The target is a type II toxin-antitoxin system HicB family antitoxin from Cyanophyceae.

Target sequence: MEFYSVVLRKSSGYWVALCLENGIVAQGDNPEQSISKLQEAIESFLLVCETEEKVDQSPISILELHEFLTIDEDNKSNSYELRKVYA

Starting nanobody, numbered sequentially along the chain: EVQLVESGGGVVQPGGSLRLSCAASGFTSSPDYMYWYRQAAGIERELIASISIDGSTRYVDSVKGRFTISRDNSENTMYLQMNSLRAEDTGLYYCAAIARRGRYGFLFAYWGQGTLVTVSS

Structure prediction before any mutation:
């Protein structure tokens, strides 16, 4: 896999990054930090997957994505980004 | 609120041993995966060991045979037994965890603050 599809959103005082391909979430003080922490988490997760064939790496469902995107549904100032994040 | 708190760091002579602990709190069930990272001064953090909820372990080559990762799921605590310590093992040791949270089971990643290990003669 050449890159991951990452959705970024701002939460109360921090940024949250979600990887669509595996459902891993990390948070940070700013968008760049949240992505960096997500990449570390994915890297660690992949080491487990190399040796455990039963580990599920399923993409998140549309329902799961919808919930992630609607947490602040009544606030039009929410910022959502979709980024390519290379491994 | 989820917290990971490391302990057990200190100063030890080359060839010595230390045991690190990582107490995980705020989880409703044991984390799916737990990890030890380390960071020497001026270098990016590196993953050194991982353990799955079923007890399966993984190590990087530089620590294989010297370090043993373990966990106690009833206490939500992870350990790192470090033997035959070398000067190159000096650094901050971080606990990390990946756990499913919420109705839909997103895999959340968490990090602790680190515990300092100094290997010096």
């Amino acid at each position: 896999m050449e890159f991951y599809s990452v959705v970024l959103r701002k939460s109360s005082g921090y940024w949250v990054a979600l990887c669509l391909e595996n459902g891993i979430v990390a948070q940070g003080d700013n968008p760049e930090q949240s992505i960096s922490k997500l990449q570390e988490a994915i890297e660690s997760f992949l080491l487990v997957c190399e040796t455990e064939e039963k580990v599920d790496q399923s993409p998140i469902s549309i329902l799961e994505l919808h919930e992630f995107l609607t947490i602040d549904e009544d606030n039009k100032s929410n910022s959502y980004e979709l980024r390519k994040v290379y491994a | 609120e989820v917290q990971l708190v490391e302990s057990g760091g200190g100063v030890v002579q080359p060839g010595g041993s230390l045991r690190l602990s990582c107490a995980a709190s705020g989880f409703t069930s044991s984390p799916d995966y737990m990890y030890w990272y380390r960071q020497a001064a001026g270098i990016e953090r590196e993953l050194i060991a991982s353990i799955s909820i079923d007890g399966s372990t993984r190590y990087v080559d530089s620590v294989k045979g010297r370090f043993t990762i373990s966990r106690d799921n009833s206490e939500n605590t992870m350990y790192l037994q470090m033997n035959s310590l070398r000067a190159e093992d000096t650094g901050l040791y971080y606990c990390a965890a990946i756990a499913r949270r919420g109705r839909y089971g997103f895999l959340f990643a968490y990090w602790g603050q680190g515990t300092l290990v100094t290997v010096s003669s």

All structures and outcomes here are computed predictions, untested by experiment.

Carrying S52T and G105S, the binder is predicted to bind better than the starting design. In CDR2, S52 hydrogen-bonds to target E52, whereas threonine, with its extra methyl group, rests against that glutamate. In CDR3, G105 has no lasting contact, and serine just grazes target E64. These small changes hardly explain the gain, though replacing a glycine may steady the loop. Both replacements are kept, and this variant becomes the parent, the best design so far, on which further changes are made.

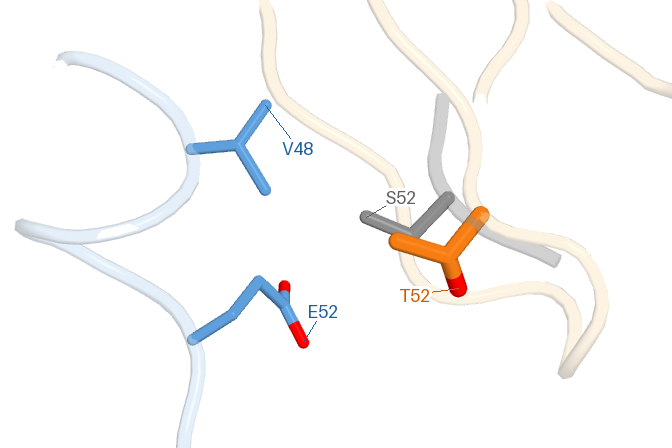
S52T beside target V48 and E52, with the old side chain gray, the new one orange and target residues blue. The close-ups each come from a single predicted structure, whose polar contacts are dashed; the discussion ignores those that don't recur across predictions.

The predicted effect of R101F with L107S on affinity is strongly detrimental. Both sit in CDR3, where R101 forms a salt bridge with target D72, and L107 pairs its backbone with target G23 and V25 while its side chain lies against I24 and F45. The variant cannot be placed reliably on the target. Losing the charge pair, the hydrophobic cover beside the backbone pairing, or both could be responsible, and the parent stays.

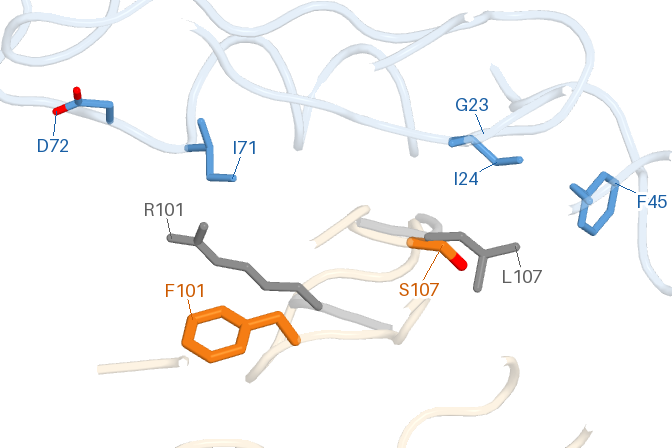
L107S and R101F with target G23, I24, F45, I71 and D72.

After Y35P and T52Q, the binder is expected to bind far more loosely. In the parent, Y35 of CDR1 leans on the target helix at S44 and V48, and T52 meets target E52. No dependable complex emerges for the variant, which is dropped. Proline removes both the ring and a backbone NH, so it may distort the nanobody's own strand, although the glutamine could also contribute.

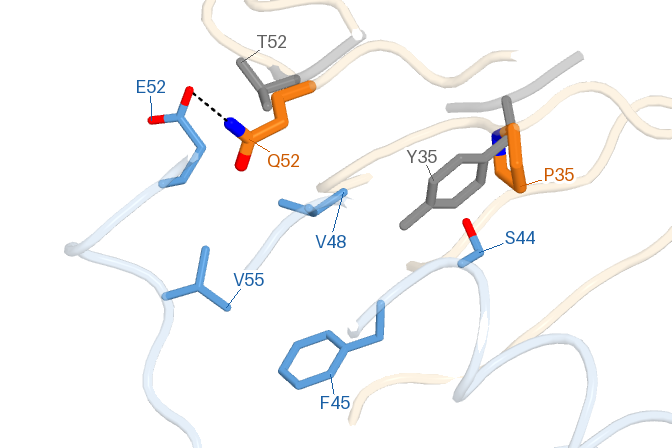
Y35P and T52Q with target S44, F45, V48, E52 and V55.

In our computational screen, F106L with F108R is predicted to weaken binding greatly. F106 of CDR3 occupies a largely hydrophobic pocket formed by target L18, V25, I60, E64, E67, F68 and I71, and binder F108 also touches target V25. Leucine would fill less of that pocket, and arginine would bring a charge up to the valine. With no trustworthy pose, either explanation is conjecture. Neither replacement is kept.

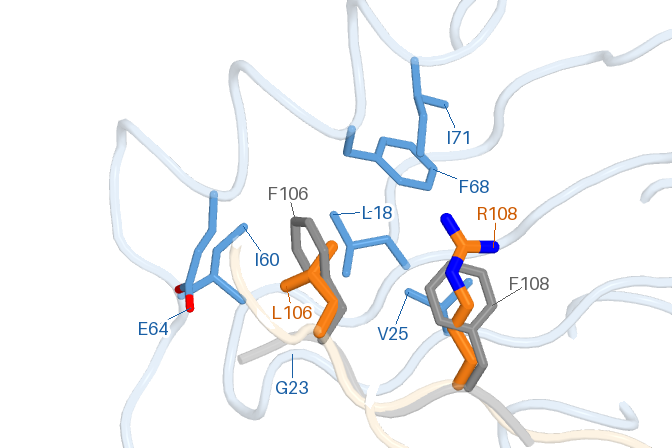
F106L and F108R among target L18, V25, I60, F68 and I71.

With S56K and F106R, the binder is predicted to bind far worse than the parent. The pair removes the CDR2 serine that hydrogen-bonds to target E52 and the ring that fills the pocket, leaving no well-defined binding mode. Arginine's broad guanidinium group may find no suitable partners there, but its effect cannot be separated from that of K56. The parent stands.

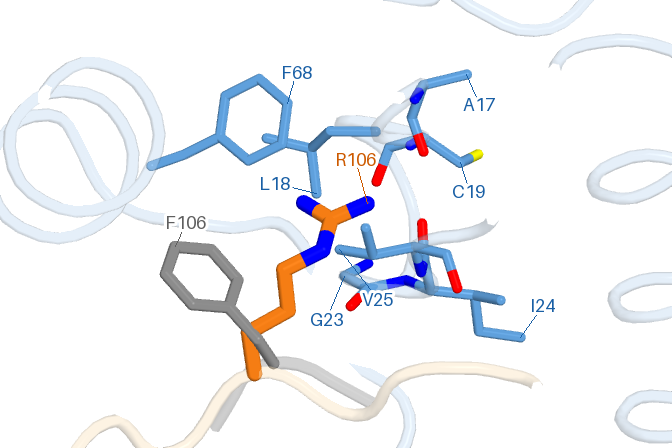
F106R, overlaid on the parent's pose, near target L18, G23, V25 and F68.

The expected effect of F106V with L107G is a large loss of affinity. Valine is probably too short to span the pocket from target L18 to F68 as phenylalanine does. Glycine offers no side chain to target I24 and F45, and may loosen the backbone that pairs with G23 and V25. The variant has no convincing placement and is set aside.

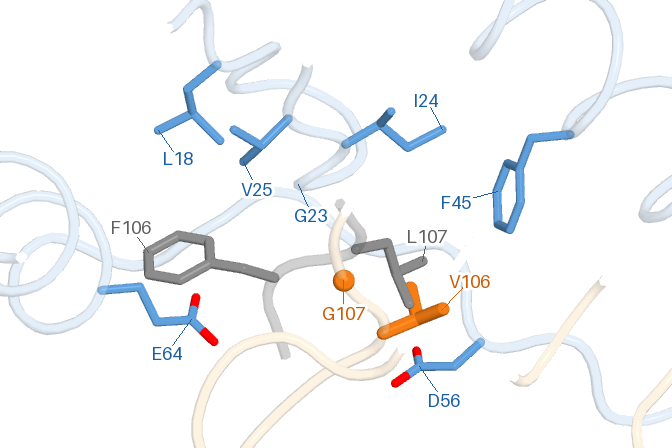
F106V and L107G, overlaid on the parent's pose, near target L18, I24, V25 and F45.

After S56Q and L107V, modelled binding is much looser. Glutamine lengthens the side chain that bonds to target E52, while valine remains hydrophobic but branches closer to the backbone than leucine. It may therefore fit poorly against target I24 and F45, though the complex is too uncertain to show this. The parent is retained.

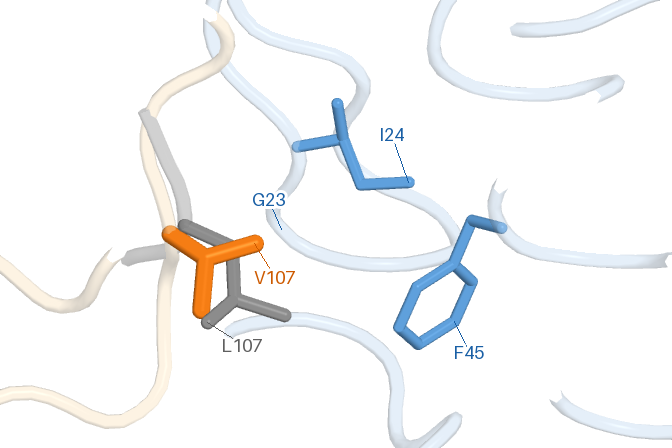
L107V beside target G23, I24 and F45.

Our screen predicts that S105F with F108I weakens binding. The small S105, which only brushes target E64, becomes a bulky ring beside an acidic stretch of helix, and the aromatic contact of F108 with target V25 is given up for a branched aliphatic side chain. Either could disturb the seating of CDR3. The loss is milder than the preceding ones, but the pose is again unresolved and the pair is discarded.

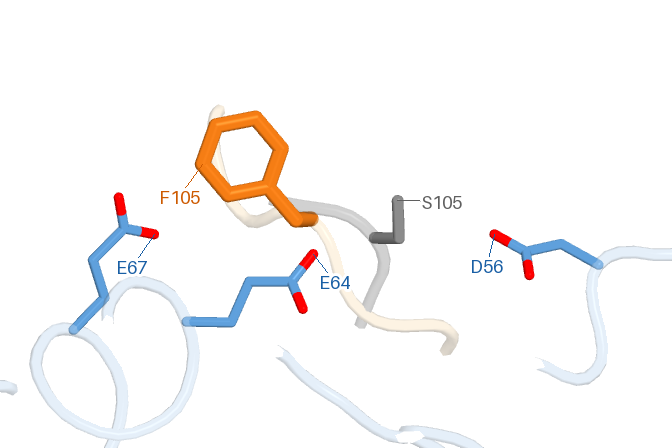
S105F near target D56, E64 and E67.

Carrying S56Y and I98L, the binder is predicted to bind better than the parent. At the base of CDR3, I98 touches target A41, whereas leucine reaches I24 and F45, a hydrophobic patch where strand meets helix. Binder L107 gives up its contact with that phenylalanine, while binder A109 gains packing against target A26, and framework R45 against target E40. Y56 loses the hydrogen bond to target E52 and finds no stable substitute, so leucine looks the likelier source of the gain, though it is not tested alone. Both enter the new parent.

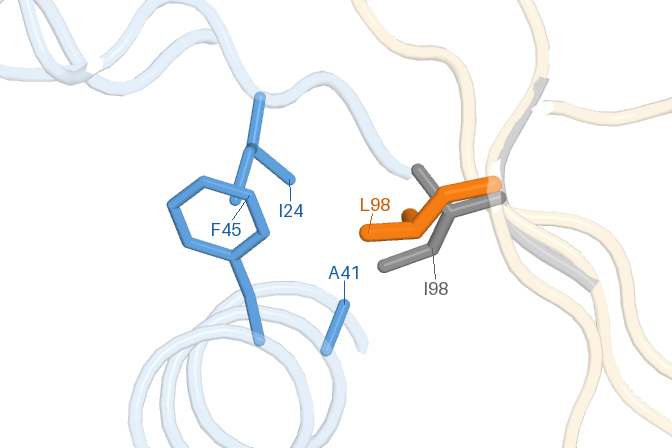
I98L with target I24, A41 and F45.

The computed effect of R58G with Y104S on affinity is detrimental. R58 of CDR2 lies along target L47 and T51, and Y104 of CDR3 against target E67 and I71. Neither smaller residue keeps a steady hold. The salt bridge from binder R101 to target D72 also disappears, as does the contact of F106 with target I71. Gains elsewhere, including L107 returning to target F45, apparently do not compensate, so the parent is unchanged.

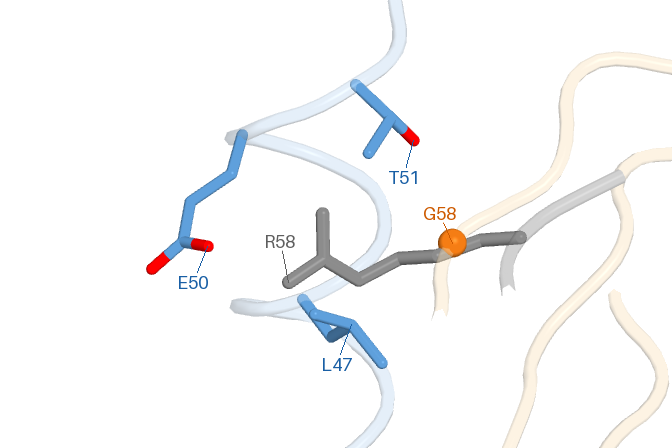
R58G beside target L47, E50 and T51.

After F106A and L107A, the binder is expected to hold far more loosely. Methyl groups now stand in for the ring in the pocket and the leucine against target I24. Alanine can in principle still make the backbone bonds to target G23 and V25, so the absence of a reliable pose suggests that this pairing needs support from nearby side chains. The variant goes no further.

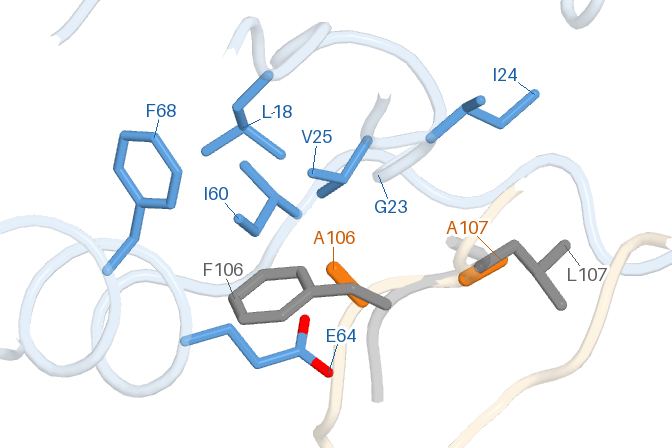
F106A and L107A with target L18, I24, V25, I60 and F68.

In the screen, Y35R with L98Q is predicted to weaken binding sharply. Y35 covers target S44 and V48, and L98 covers target I24 and F45. Both replacements bring strongly polar groups to this mostly nonpolar surface, where shedding water would probably cost more than new bonds repay. No credible complex is available to check that reading, and neither is carried forward.

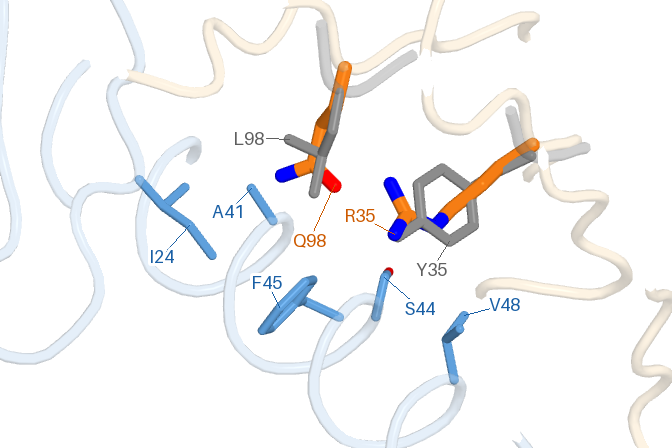
Y35R and L98Q with target I24, S44, F45 and V48.

Bearing L107T and A109V, the binder is predicted to bind much worse than the parent. Both positions make backbone hydrogen bonds to target V25, with L107 also against target I24 and A109 against A26. Beta-branched residues usually suit strands, but here threonine may offer too little hydrophobic surface, or valine may crowd a snug site. The variant's position on the target is uncertain, and the parent remains.

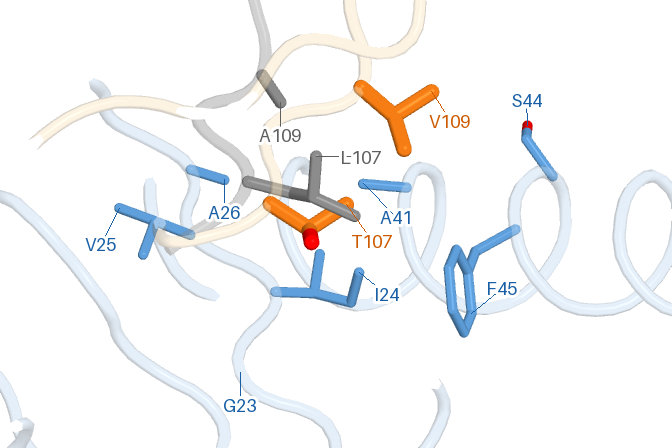
L107T and A109V along target G23, I24, V25 and A26.

The predicted effect of T52D with F106A is severely detrimental to affinity. T52 only skims target V48 and E52, but aspartate would put a negative charge near that glutamate. Alanine meanwhile vacates the pocket around target L18, I60 and F68 and supplies nothing in exchange. Either could explain why no clear binding mode is found, and both are dropped.

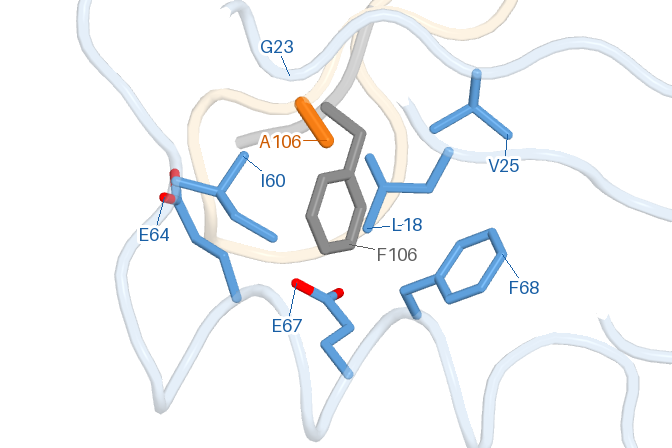
F106A among target L18, V25, I60, E64 and F68.

After Y56S and F106K, the binder is expected to bind tighter. Restoring S56 recovers its hydrogen bond to target E52. Lysine leaves the ring's hydrophobic partners, runs past target G23 and E64, and hydrogen-bonds to a target loop, through the backbone of S58 and P59 and the side chain of S58. A slender chain tipped with an ammonium group suits such a cluster of oxygens.

Binder Y104 now touches target V25 and F68, which suggests that it takes over part of the ring's job. R101 adds a hydrogen bond to target Q27 and contact with I71, while L107 loses its backbone bond to target G23. The two replacements share the credit, and this variant becomes the parent.

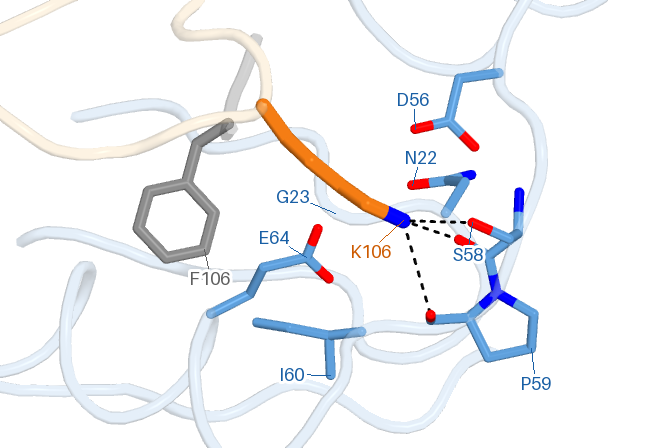
F106K with target G23, S58, P59, I60 and E64.

Our screen predicts weaker binding for T52R with K106F. Arginine makes a salt bridge with target E52, and phenylalanine returns to target L18, V25, I60 and F68. Against that, the lysine's bonds to the target loop vanish, binder S56 loses its bond to target E52, and R101 lets go of target Q27 and I71. The new salt bridge and refilled pocket seem not to repay the lost polar network, so the parent is kept.

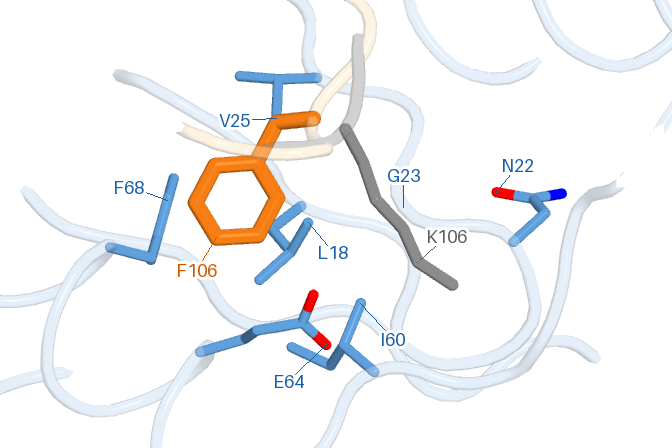
K106F among target L18, G23, V25, I60 and F68.

Carrying R103L and K106R, the binder is predicted to bind far worse than the parent. Leucine cannot reproduce the side-chain hydrogen bond from R103 of CDR3 to target T70. Arginine preserves the charge at 106, but its flat, wider tip may not fit where lysine meets target S58 and P59. As with the earlier R106 variant, no secure pose results, although each has a second replacement that could be to blame. The pair is rejected.

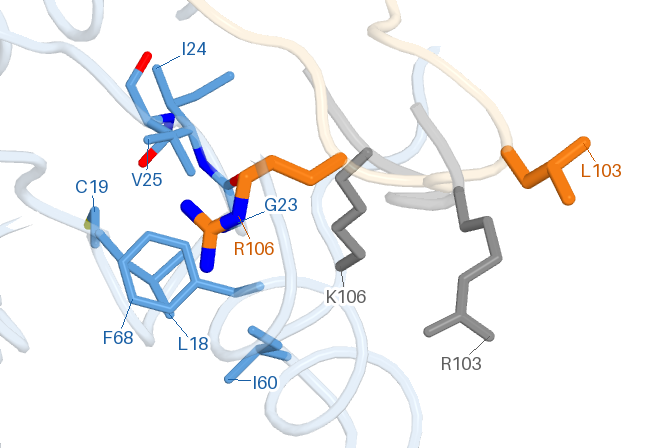
K106R and R103L, overlaid on the parent's pose, with target L18, G23, V25, I60 and F68.

The modelled effect of Y104G with K106F on affinity is detrimental. In the parent, Y104 hydrogen-bonds to the backbone of target G23 and nestles among V25, E64, E67, F68 and I71, whereas glycine scarcely reaches the two glutamates. Phenylalanine reoccupies the pocket at the cost of the lysine's hydrogen bonds, and binder R101 loses target Q27, I71 and D72. A ring at 106 apparently cannot make up for all this, and the parent stays.

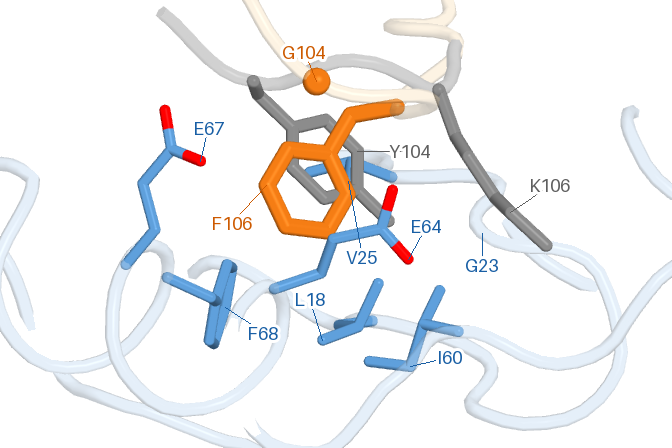
K106F and Y104G with target G23, V25, I60, E64, E67 and F68.

The best design overall is therefore the variant made by Y56S and F106K, which differs from the start by S52T, I98L, G105S and F106K. It is predicted to bind far better than the starting nanobody, with moderate confidence in the modelled interface.

Final sequence: EVQLVESGGGVVQPGGSLRLSCAASGFTSSPDYMYWYRQAAGIERELIASITIDGSTRYVDSVKGRFTISRDNSENTMYLQMNSLRAEDTGLYYCAALARRGRYSKLFAYWGQGTLVTVSS

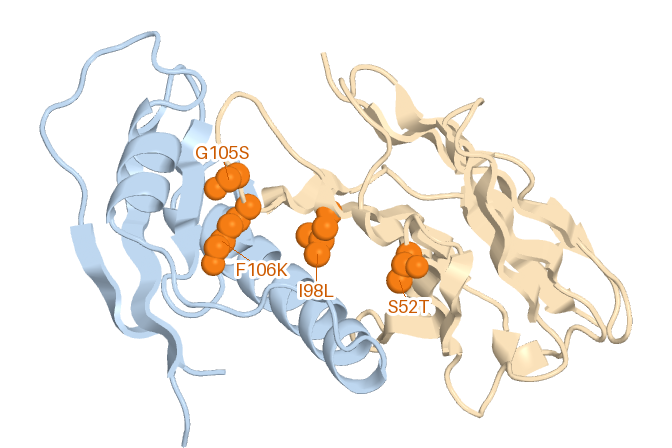
The final complex, with the target pale blue, the binder pale orange and the side chains that differ from the start as orange spheres.

The predictions favor a binder whose CDR3 pairs with the target strand at V25, through the backbones of L107 and A109, and surrounds that pairing with hydrophobic side chains: L98 against target I24 and F45, and F108 against target V16, V25 and I71. They favor tyrosine at 104 beside target F68, and at 106 either phenylalanine in the pocket or, in the best design, lysine reaching target S58 and P59. Polar residues complete the loop's grip, with R101 at target D72 and Q27, R103 at target T70, and S105 at target E64 and E67.

Along the target helix from K37 to T51, the modelled interface uses the binder's aromatic Y33, Y35, Y37 and W111, of which only Y35 is varied here, while binder R45 and R58 pair with target E40 and E50. Small hydroxyl residues at binder positions 52 and 56 suit target E52.

The predictions disfavor variants that shorten L107, strip the ring from 35, 104 or 108, make 98 polar, or put arginine or a smaller aliphatic residue at 106. Because every variant changes two positions, these preferences are inferred from pairs, and they are firmest where the pattern recurs, at 104, 106 and 107.